A phenylalanine on a helix of MraZ, a transcriptional regulator from Sutterellaceae, lay at the heart of the site, where hydrophobic side chains from a nanobody's CDR2 and CDR3 loops converged on it. All structures and outcomes described here were computed, and remain plausible predictions untested by experiment.

Target sequence: MFQGTTLITLDDKGRLALPKRARDEAAADGVIVAARHPDGCLVLYPPSAWAPKRDALLKLPFSARGFVRLVLGSAEELKVDRAGRVLIPAGLRELAGLEREAALVGWGDHFELWDRARLTAAEAQAVAQTVEDLDFTF

Starting nanobody: QWQLVESGGGLVQAGGSLRLSCTASGFTLSIFDVGWYRQTAGNEREWVAFIFSSGITIYADSVKGRFTISRDNAKNTVYLQMNSLKPEDTAVYYCAASRFFGQVYSWGQGTPVTVSS

Computed backbone of the complex, before any changes:
Amino acid sequence: MFQGTTLITLDDKGRLALPKRARDEAAADGVIVAARHPDGCLVLYPPSAWAPKRDALLKLPFSARGFVRLVLGSAEELKVDRAGRVLIPAGLRELAGLEREAALVGWGDHFELWDRARLTAAEAQAVAQTVEDLDFTF
Amino acid sequence: QWQLVESGGGLVQAGGSLRLSCTASGFTLSIFDVGWYRQTAGNEREWVAFIFSSGITIYADSVKGRFTISRDNAKNTVYLQMNSLKPEDTAVYYCAASRFFGQVYSWGQGTPVTVSS
């Protein structure tokens, strides 16, 4: 399915080129779904993978309503053009900190779309948290 | 291959506390989200708590305020601190590695918790 990290760039209008597997999945409907992730990226789903995800999110208990609103409230169907590109709306780009340099991270049935600086920072924070938990300081 | 192993279950009196651990081997847990689930006999697994790789947490209504999920990436481990336990919390507890409530990549074997009245 989708795996690994692909470095990509957004063009002047905020378009990115989908990897071949994502283009093939989206070709049947000509769309891909984008939504916010609480970690500060966007998630990108083919429609066939999004439908069960949406349904599962709606079944979460009321205590998760802030999380559900963040995800479902931001969800948009994005058209895929003939060149296999998708325009990320300005609102979603602002929320995810997307400018030009980005990365797609594969998670089997979807991608995460990260600003490269944010992805680097998130990885550095995870490493720093691990080091700070060590109990051998002097 | 990819394994999750739960531990820390047992028998405890109502009002007591337990800490469950979920340790990964064969893969790096820090890039995954981790959920705790529980199951009573004859019922479906019930989601209990979820921690994103970023450390953001969400809880089922039945445990919010009593349970705390946390992660220690250096030990490749996620914890569930269970306080103010009730007999209704009696179940087999499972951890699961996933991403964004997606496909579970690995389930633990389960650790039984019994809360006596």

Numbering runs sequentially along each chain, without an antibody scheme. That phenylalanine, target F67, met binder F52, I58, F100 and F101. Nearby, the acidic target residues D39 and E112 paired with binder R99, while target W107 lay against binder F32, R99 and Y105.

## Mutant 1: F52→S

In CDR2, F52 rested against target H37, P38 and F67. Predicted binding under F52→S was impaired, and the starting design was kept. The mutant could not be placed reliably on the target, probably because a small, polar serine could not cover the surface that the ring had buried.

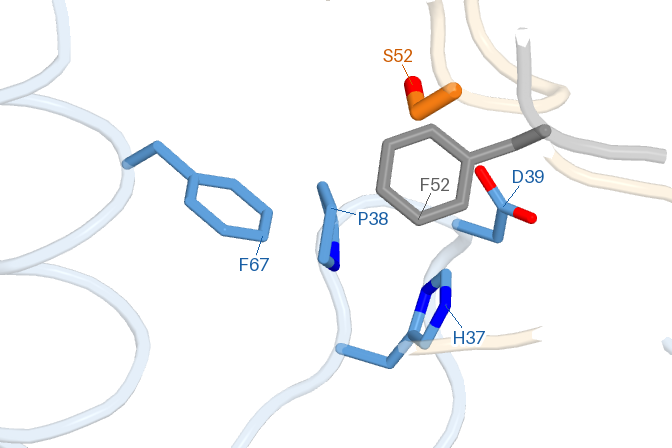
F52→S beside target H37, P38, D39 and F67, with the old side chain gray, the new one orange and target residues blue. Dashes in these pictures mark polar contacts in a single prediction; a bond that most other predictions lack is treated as absent in the text.

## Mutant 2: Y105→A

Y105, in CDR3, lay against target W107 and hydrogen-bonded to its backbone. Relative to the best design so far, Y105→A was predicted to strongly disfavor complex formation. No dependable binding geometry emerged. Alanine removed ring and hydroxyl together, so either loss could have been responsible.

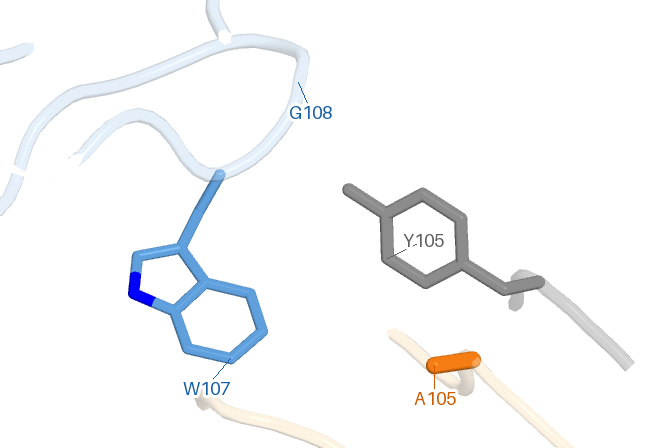
Y105→A near target W107 and G108.

## Mutant 3: F101→W

The CDR3 residue F101 touched target L60 and F67, and its backbone hydrogen-bonded to target K53. The modelled interface after F101→W was plausibly more stable, and the substitution was carried forward. Tryptophan kept the same partners, while binder F100 gained contact with target P38. The larger ring may have fitted this hydrophobic surface more fully.

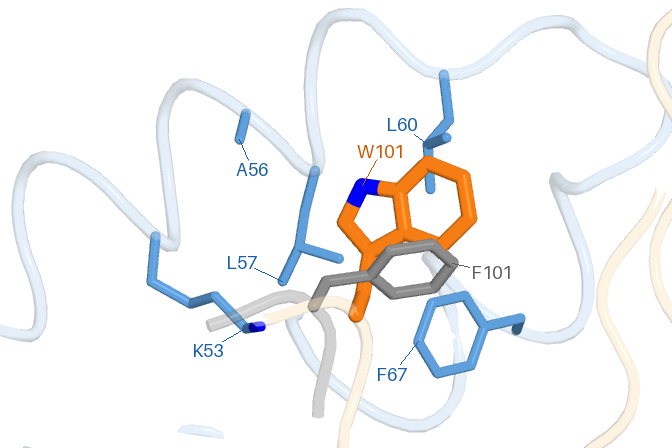
F101→W among target K53, A56, L57, L60 and F67.

## Mutant 4: T57→A

T57, in CDR2, had no persistent contact with the target. The net prediction for T57→A was essentially unaffected binding, and threonine stayed. Alanine found no steady partner either, and a contact between binder K64 and target S63 disappeared at little apparent cost.

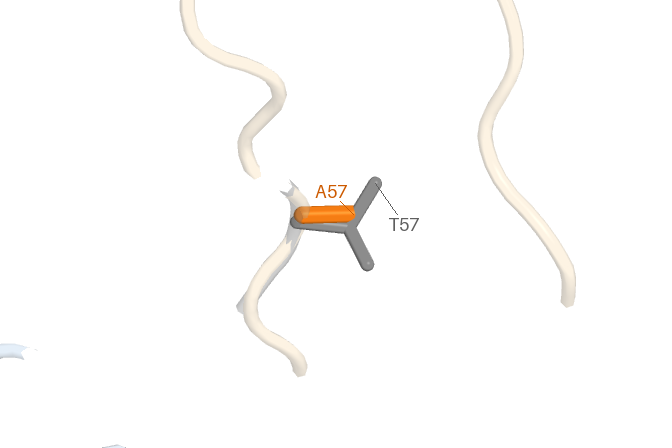
T57→A, with no target residue near enough to be drawn.

## Mutant 5: Y105→F

Y105→F removed the hydroxyl from the tyrosine that bonded to the backbone of target W107. In the prediction, this form performed worse than the best design so far. The ring still met W107 but the hydrogen bond was gone, suggesting that the hydroxyl made a contribution of its own.

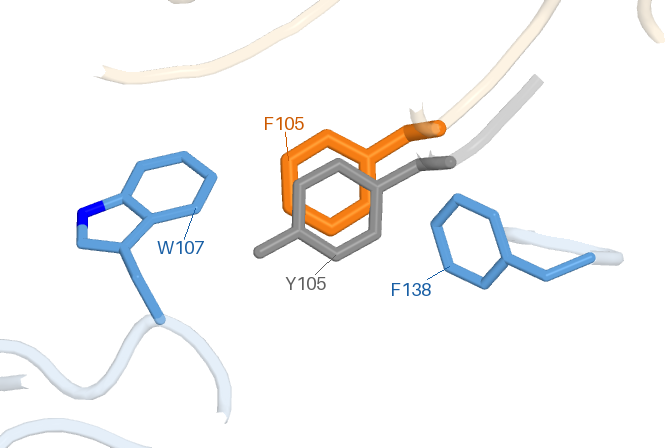
Y105→F with target W107 and F138.

## Mutant 6: S53→R

In the best design so far, S53 of CDR2 only grazed target D39. Predicted binding under S53→R was severely impaired, and the complex had no well-defined arrangement. Although arginine can pair with aspartate, it may have been too bulky here, where binder R99 already engaged D39.

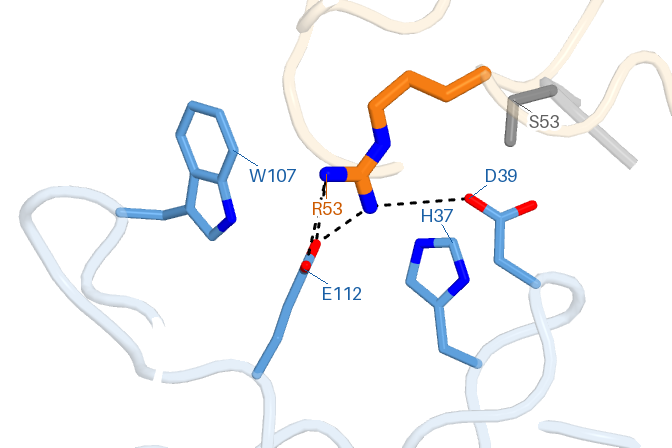
S53→R near target H37, D39, W107 and E112.

## Mutant 7: Y105→I

Y105→I put a branched aliphatic side chain in place of the tyrosine on target W107. Compared with the best design so far, it was predicted to disfavor complex formation sharply. No reliable placement was found. Alongside the alanine and phenylalanine mutants, this suggested that the position needed a flat aromatic ring as well as a hydroxyl.

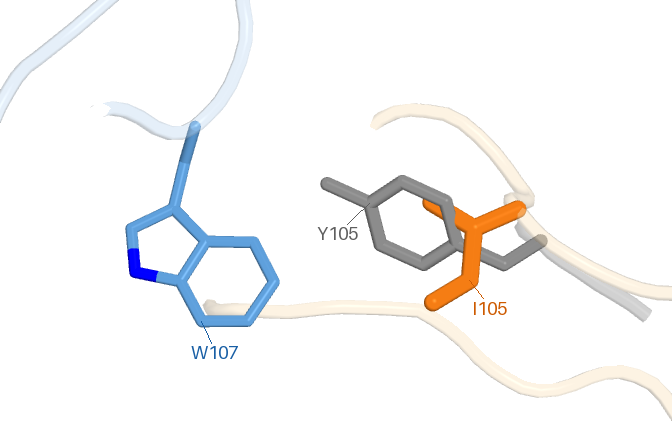
Y105→I beside target W107.

## Mutant 8: S30→G

S30, in CDR1, made only marginal contact with target A126. After S30→G, the computed interface was plausibly far more stable, and the substitution joined F101→W in the best design so far. Glycine remained marginal, but the binder's framework gained contacts: N73 met target A126 and hydrogen-bonded to the backbone of target Q125, and the backbone of binder D61 bonded to target S63. Glycine permits backbone angles that other residues resist, and may have let the nanobody settle more closely.

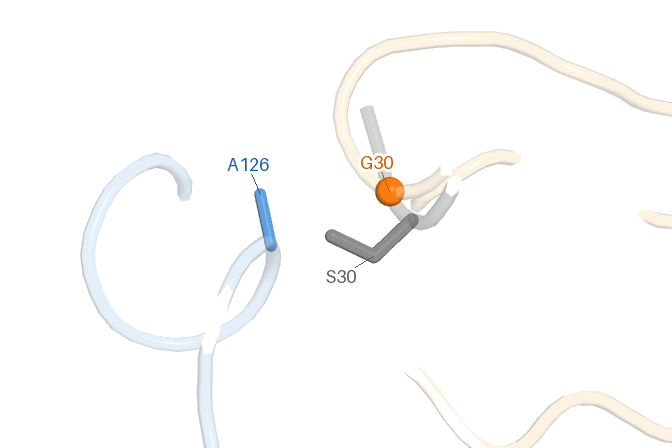
S30→G beside target A126.

## Mutant 9: F100→K

F100 of CDR3 sat in a pocket lined by target H37, P38, V43, Y45, K53, F67 and V71, with its backbone bonded to K53. The net prediction for F100→K was much poorer binding. The mutant had no trustworthy docked position, probably because a charged lysine is costly to bury in a largely nonpolar pocket.

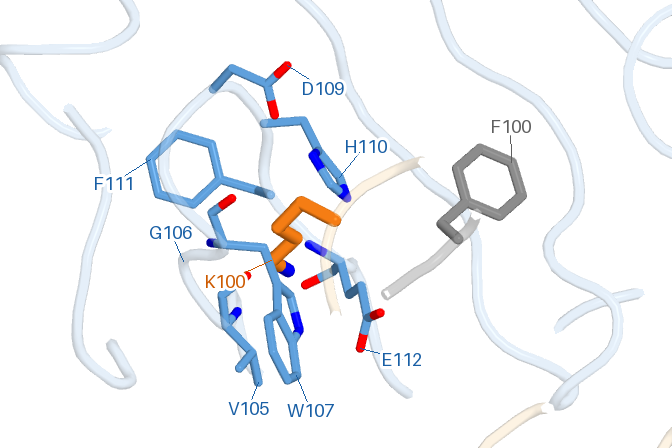
F100→K, laid onto the earlier design's pose, with target V105, G106, W107, D109, H110, F111 and E112.

## Mutant 10: Y59→W

Y59, in CDR2, hydrogen-bonded through its backbone to target S63. The Y59→W form was predicted to perform on a par with the best design so far, and was not adopted. Tryptophan kept that bond and reached target T137, while a backbone bond between binder A74 and target A128 was lost. Gain and loss may have cancelled.

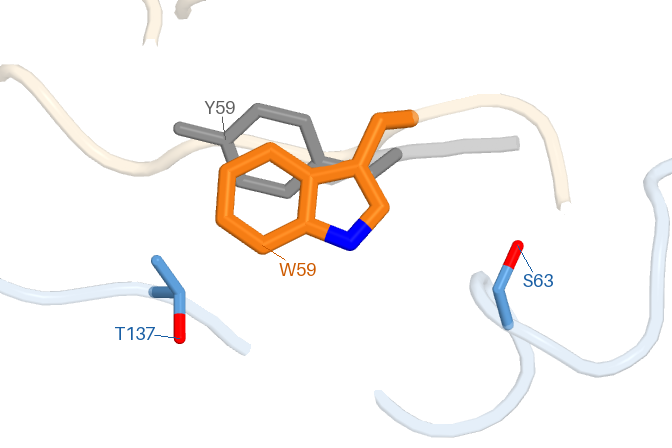
Y59→W with target S63 and T137.

## Mutant 11: S53→A

Binder S53 now brushed target D39 and Q125. Predicted binding under S53→A was preserved, and without a gain serine was retained. Alanine made the same light contacts. Given the arginine result, small size seemed to matter more here than the hydroxyl.

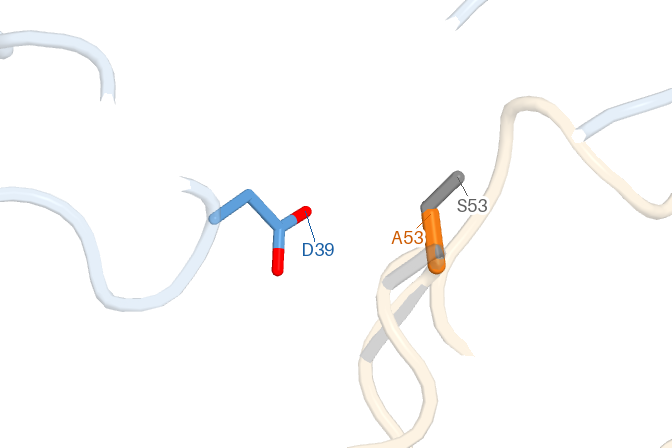
S53→A beside target D39.

## Mutant 12: F100→Y

F100→Y added a hydroxyl to the ring buried among target V43, Y45, F67 and their neighbors. Relative to the best design so far, it was predicted to strongly disfavor complex formation. Tyrosine hydrogen-bonded to the backbone of target R36 but lost touch with target K53 and F67, and binder A74 lost its bond to target A128. Satisfying the hydroxyl apparently drew the ring out of position.

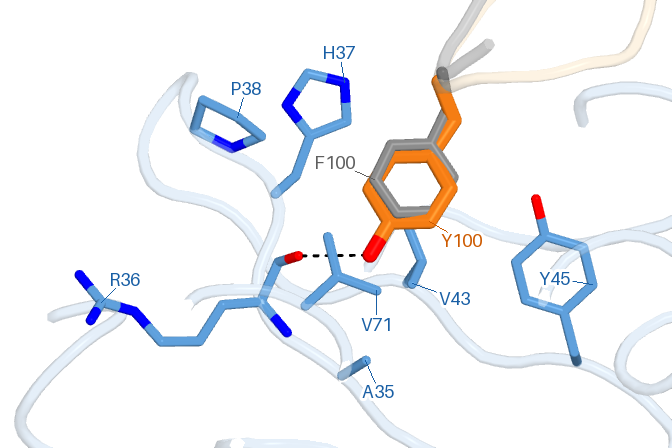
F100→Y among target A35, R36, H37, P38, V43, Y45 and V71.

## Mutant 13: S54→N

S54, in CDR2, sat against target D39 and hydrogen-bonded to it. The modelled interface after S54→N was plausibly much less stable. Yet asparagine bonded to D39 and the backbone of target P38, and binder S53 also gained a bond to D39. These local contacts did not explain the result. Farther away, backbone-mediated bonds between binder D61 and target S63 were lost, so the larger residue may have shifted the nanobody.

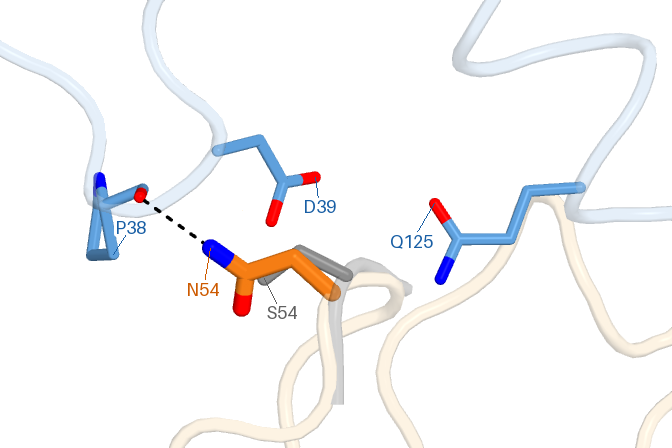
S54→N near target P38, D39 and Q125.

## Mutant 14: I56→F

I56 of CDR2 leaned on target P38. For I56→F, the prediction came down to poorer binding. Phenylalanine kept P38 and also reached target F67, so lost contacts offered no explanation. The ring perhaps crowded the binder side chains already gathered there.

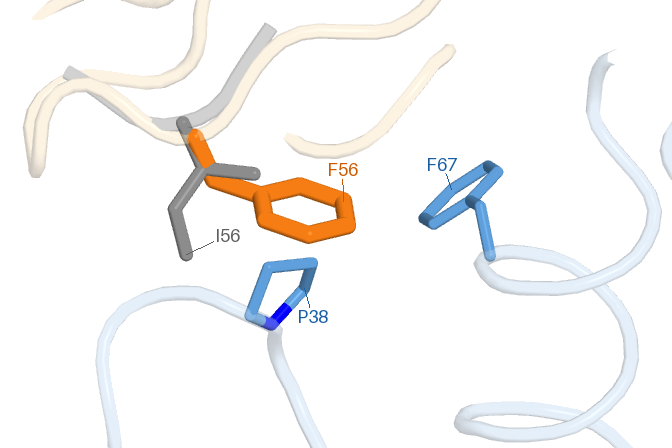
I56→F with target P38 and F67.

## Mutant 15: R99→K

R99, in CDR3, formed salt bridges with target D39 and E112 and lay along target W107. The R99→K form was computed to perform worse than the best design so far. Lysine kept E112 and W107 but lost D39, and binder D61, A74 and W101 also lost contacts. Arginine's broad guanidinium group probably spanned the acidic residues in a way that an amine could not.

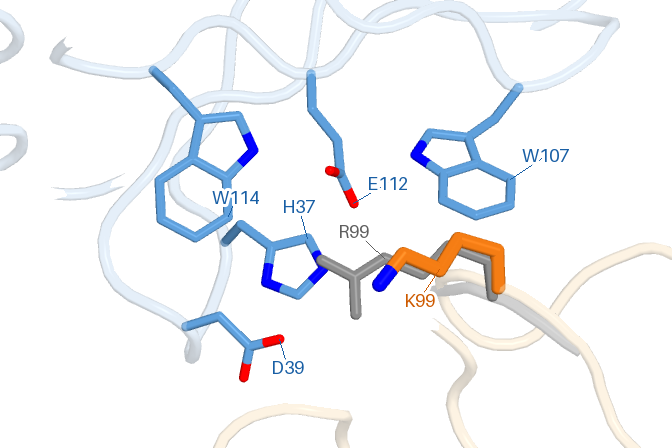
R99→K among target H37, D39, W107, E112 and W114.

## Mutant 16: I58→M

I58, in CDR2, pressed against target F67. Predicted binding under I58→M was improved, and the substitution was carried forward with S30→G and F101→W. Methionine still met F67, and binder F52 gained contact with target F138, although binder A74 lost its bond to target A128. The flexible, unbranched chain may have adapted better to the space around F67.

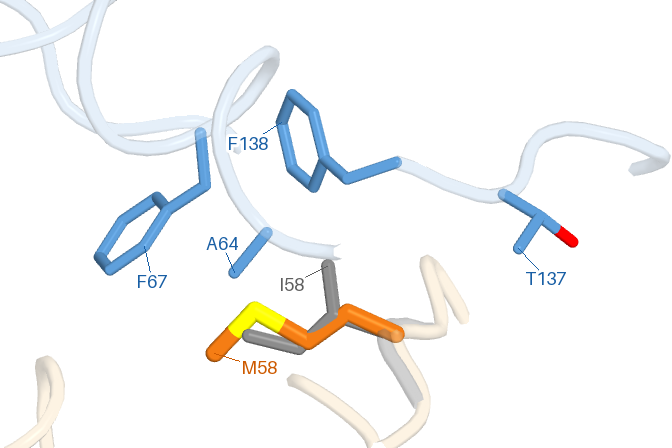
I58→M near target A64, F67, T137 and F138.

## Mutant 17: R99→F

Binder R99 now touched target H37 as well as W107, and still bridged target D39 and E112. Against the best design so far, R99→F was predicted to disfavor complex formation heavily. The nanobody docked differently, with F99 against target K53, A56, L57, F67 and V71 and its backbone bonded to K53. This suggested that the salt bridges had helped to orient CDR3.

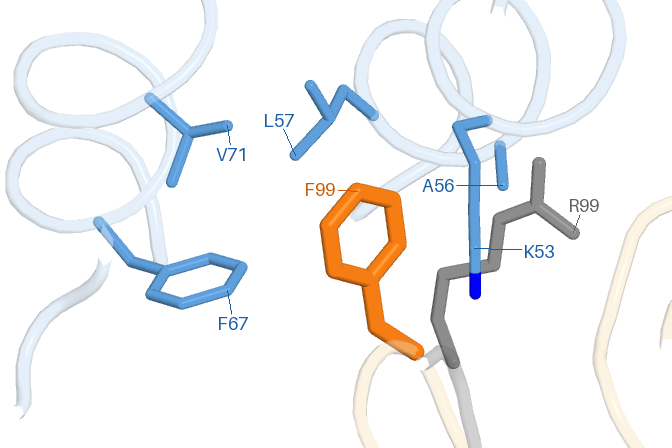
R99→F, with the old binder laid onto the new pose, near target K53, A56, L57, F67 and V71.

## Mutant 18: W101→M

Binder W101 by now covered target L57, L60 and F67, with its backbone bonded to target K53. The computed interface after W101→M was plausibly less stable, so tryptophan stayed. Methionine kept all of these but L57. Elsewhere, binder T57 lost its bonds to target F136 and T137, and binder Y59 lost contact with T137. As the comparison with phenylalanine had also suggested, this surface seemed to suit the broad indole ring.

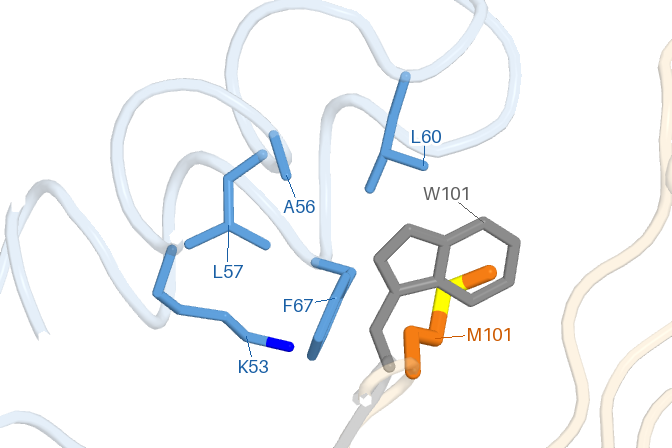
W101→M among target K53, A56, L57, L60 and F67.

## The resulting design

The best design overall combined S30→G + I58→M + F101→W. It was predicted to bind far better than the starting nanobody, through a confidently modelled interface.

Final sequence: QWQLVESGGGLVQAGGSLRLSCTASGFTLGIFDVGWYRQTAGNEREWVAFIFSSGITMYADSVKGRFTISRDNAKNTVYLQMNSLKPEDTAVYYCAASRFWGQVYSWGQGTPVTVSS

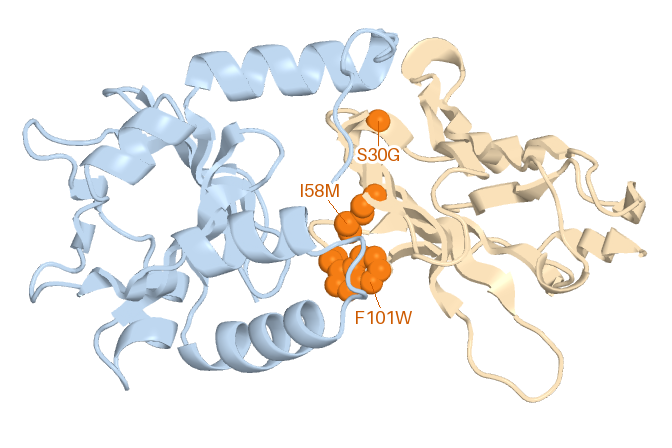
The whole final complex, with the target pale blue, the binder pale orange and side chains that differ from the start as orange spheres.

The predictions favored a binder anchored by CDR3: phenylalanine at 100 in the pocket around target V43, Y45, F67 and V71, and tryptophan at 101 across target L57, L60 and F67. Beside these, they favored arginine at 99 to bridge target D39 and E112, and tyrosine at 105 to offer target W107 both ring and hydroxyl.

In CDR2, the preferred residues were phenylalanine at 52, isoleucine at 56 and methionine at 58 around target P38 and F67, with a small residue at 53 and serine at 54 facing target D39. Glycine was favored at 30, apparently for its indirect effect on framework contacts. Positions 57 and 59 each tolerated the substitution tried.

The predictions argued against a charge or hydroxyl at 100, added bulk at 53, 54 or 56, loss of the aromatic rings at 52, 101 or 105, and replacement of the arginine at 99, even by lysine. They also showed that an extra hydrogen bond could be a poor bargain when existing contacts were lost along with its arrival.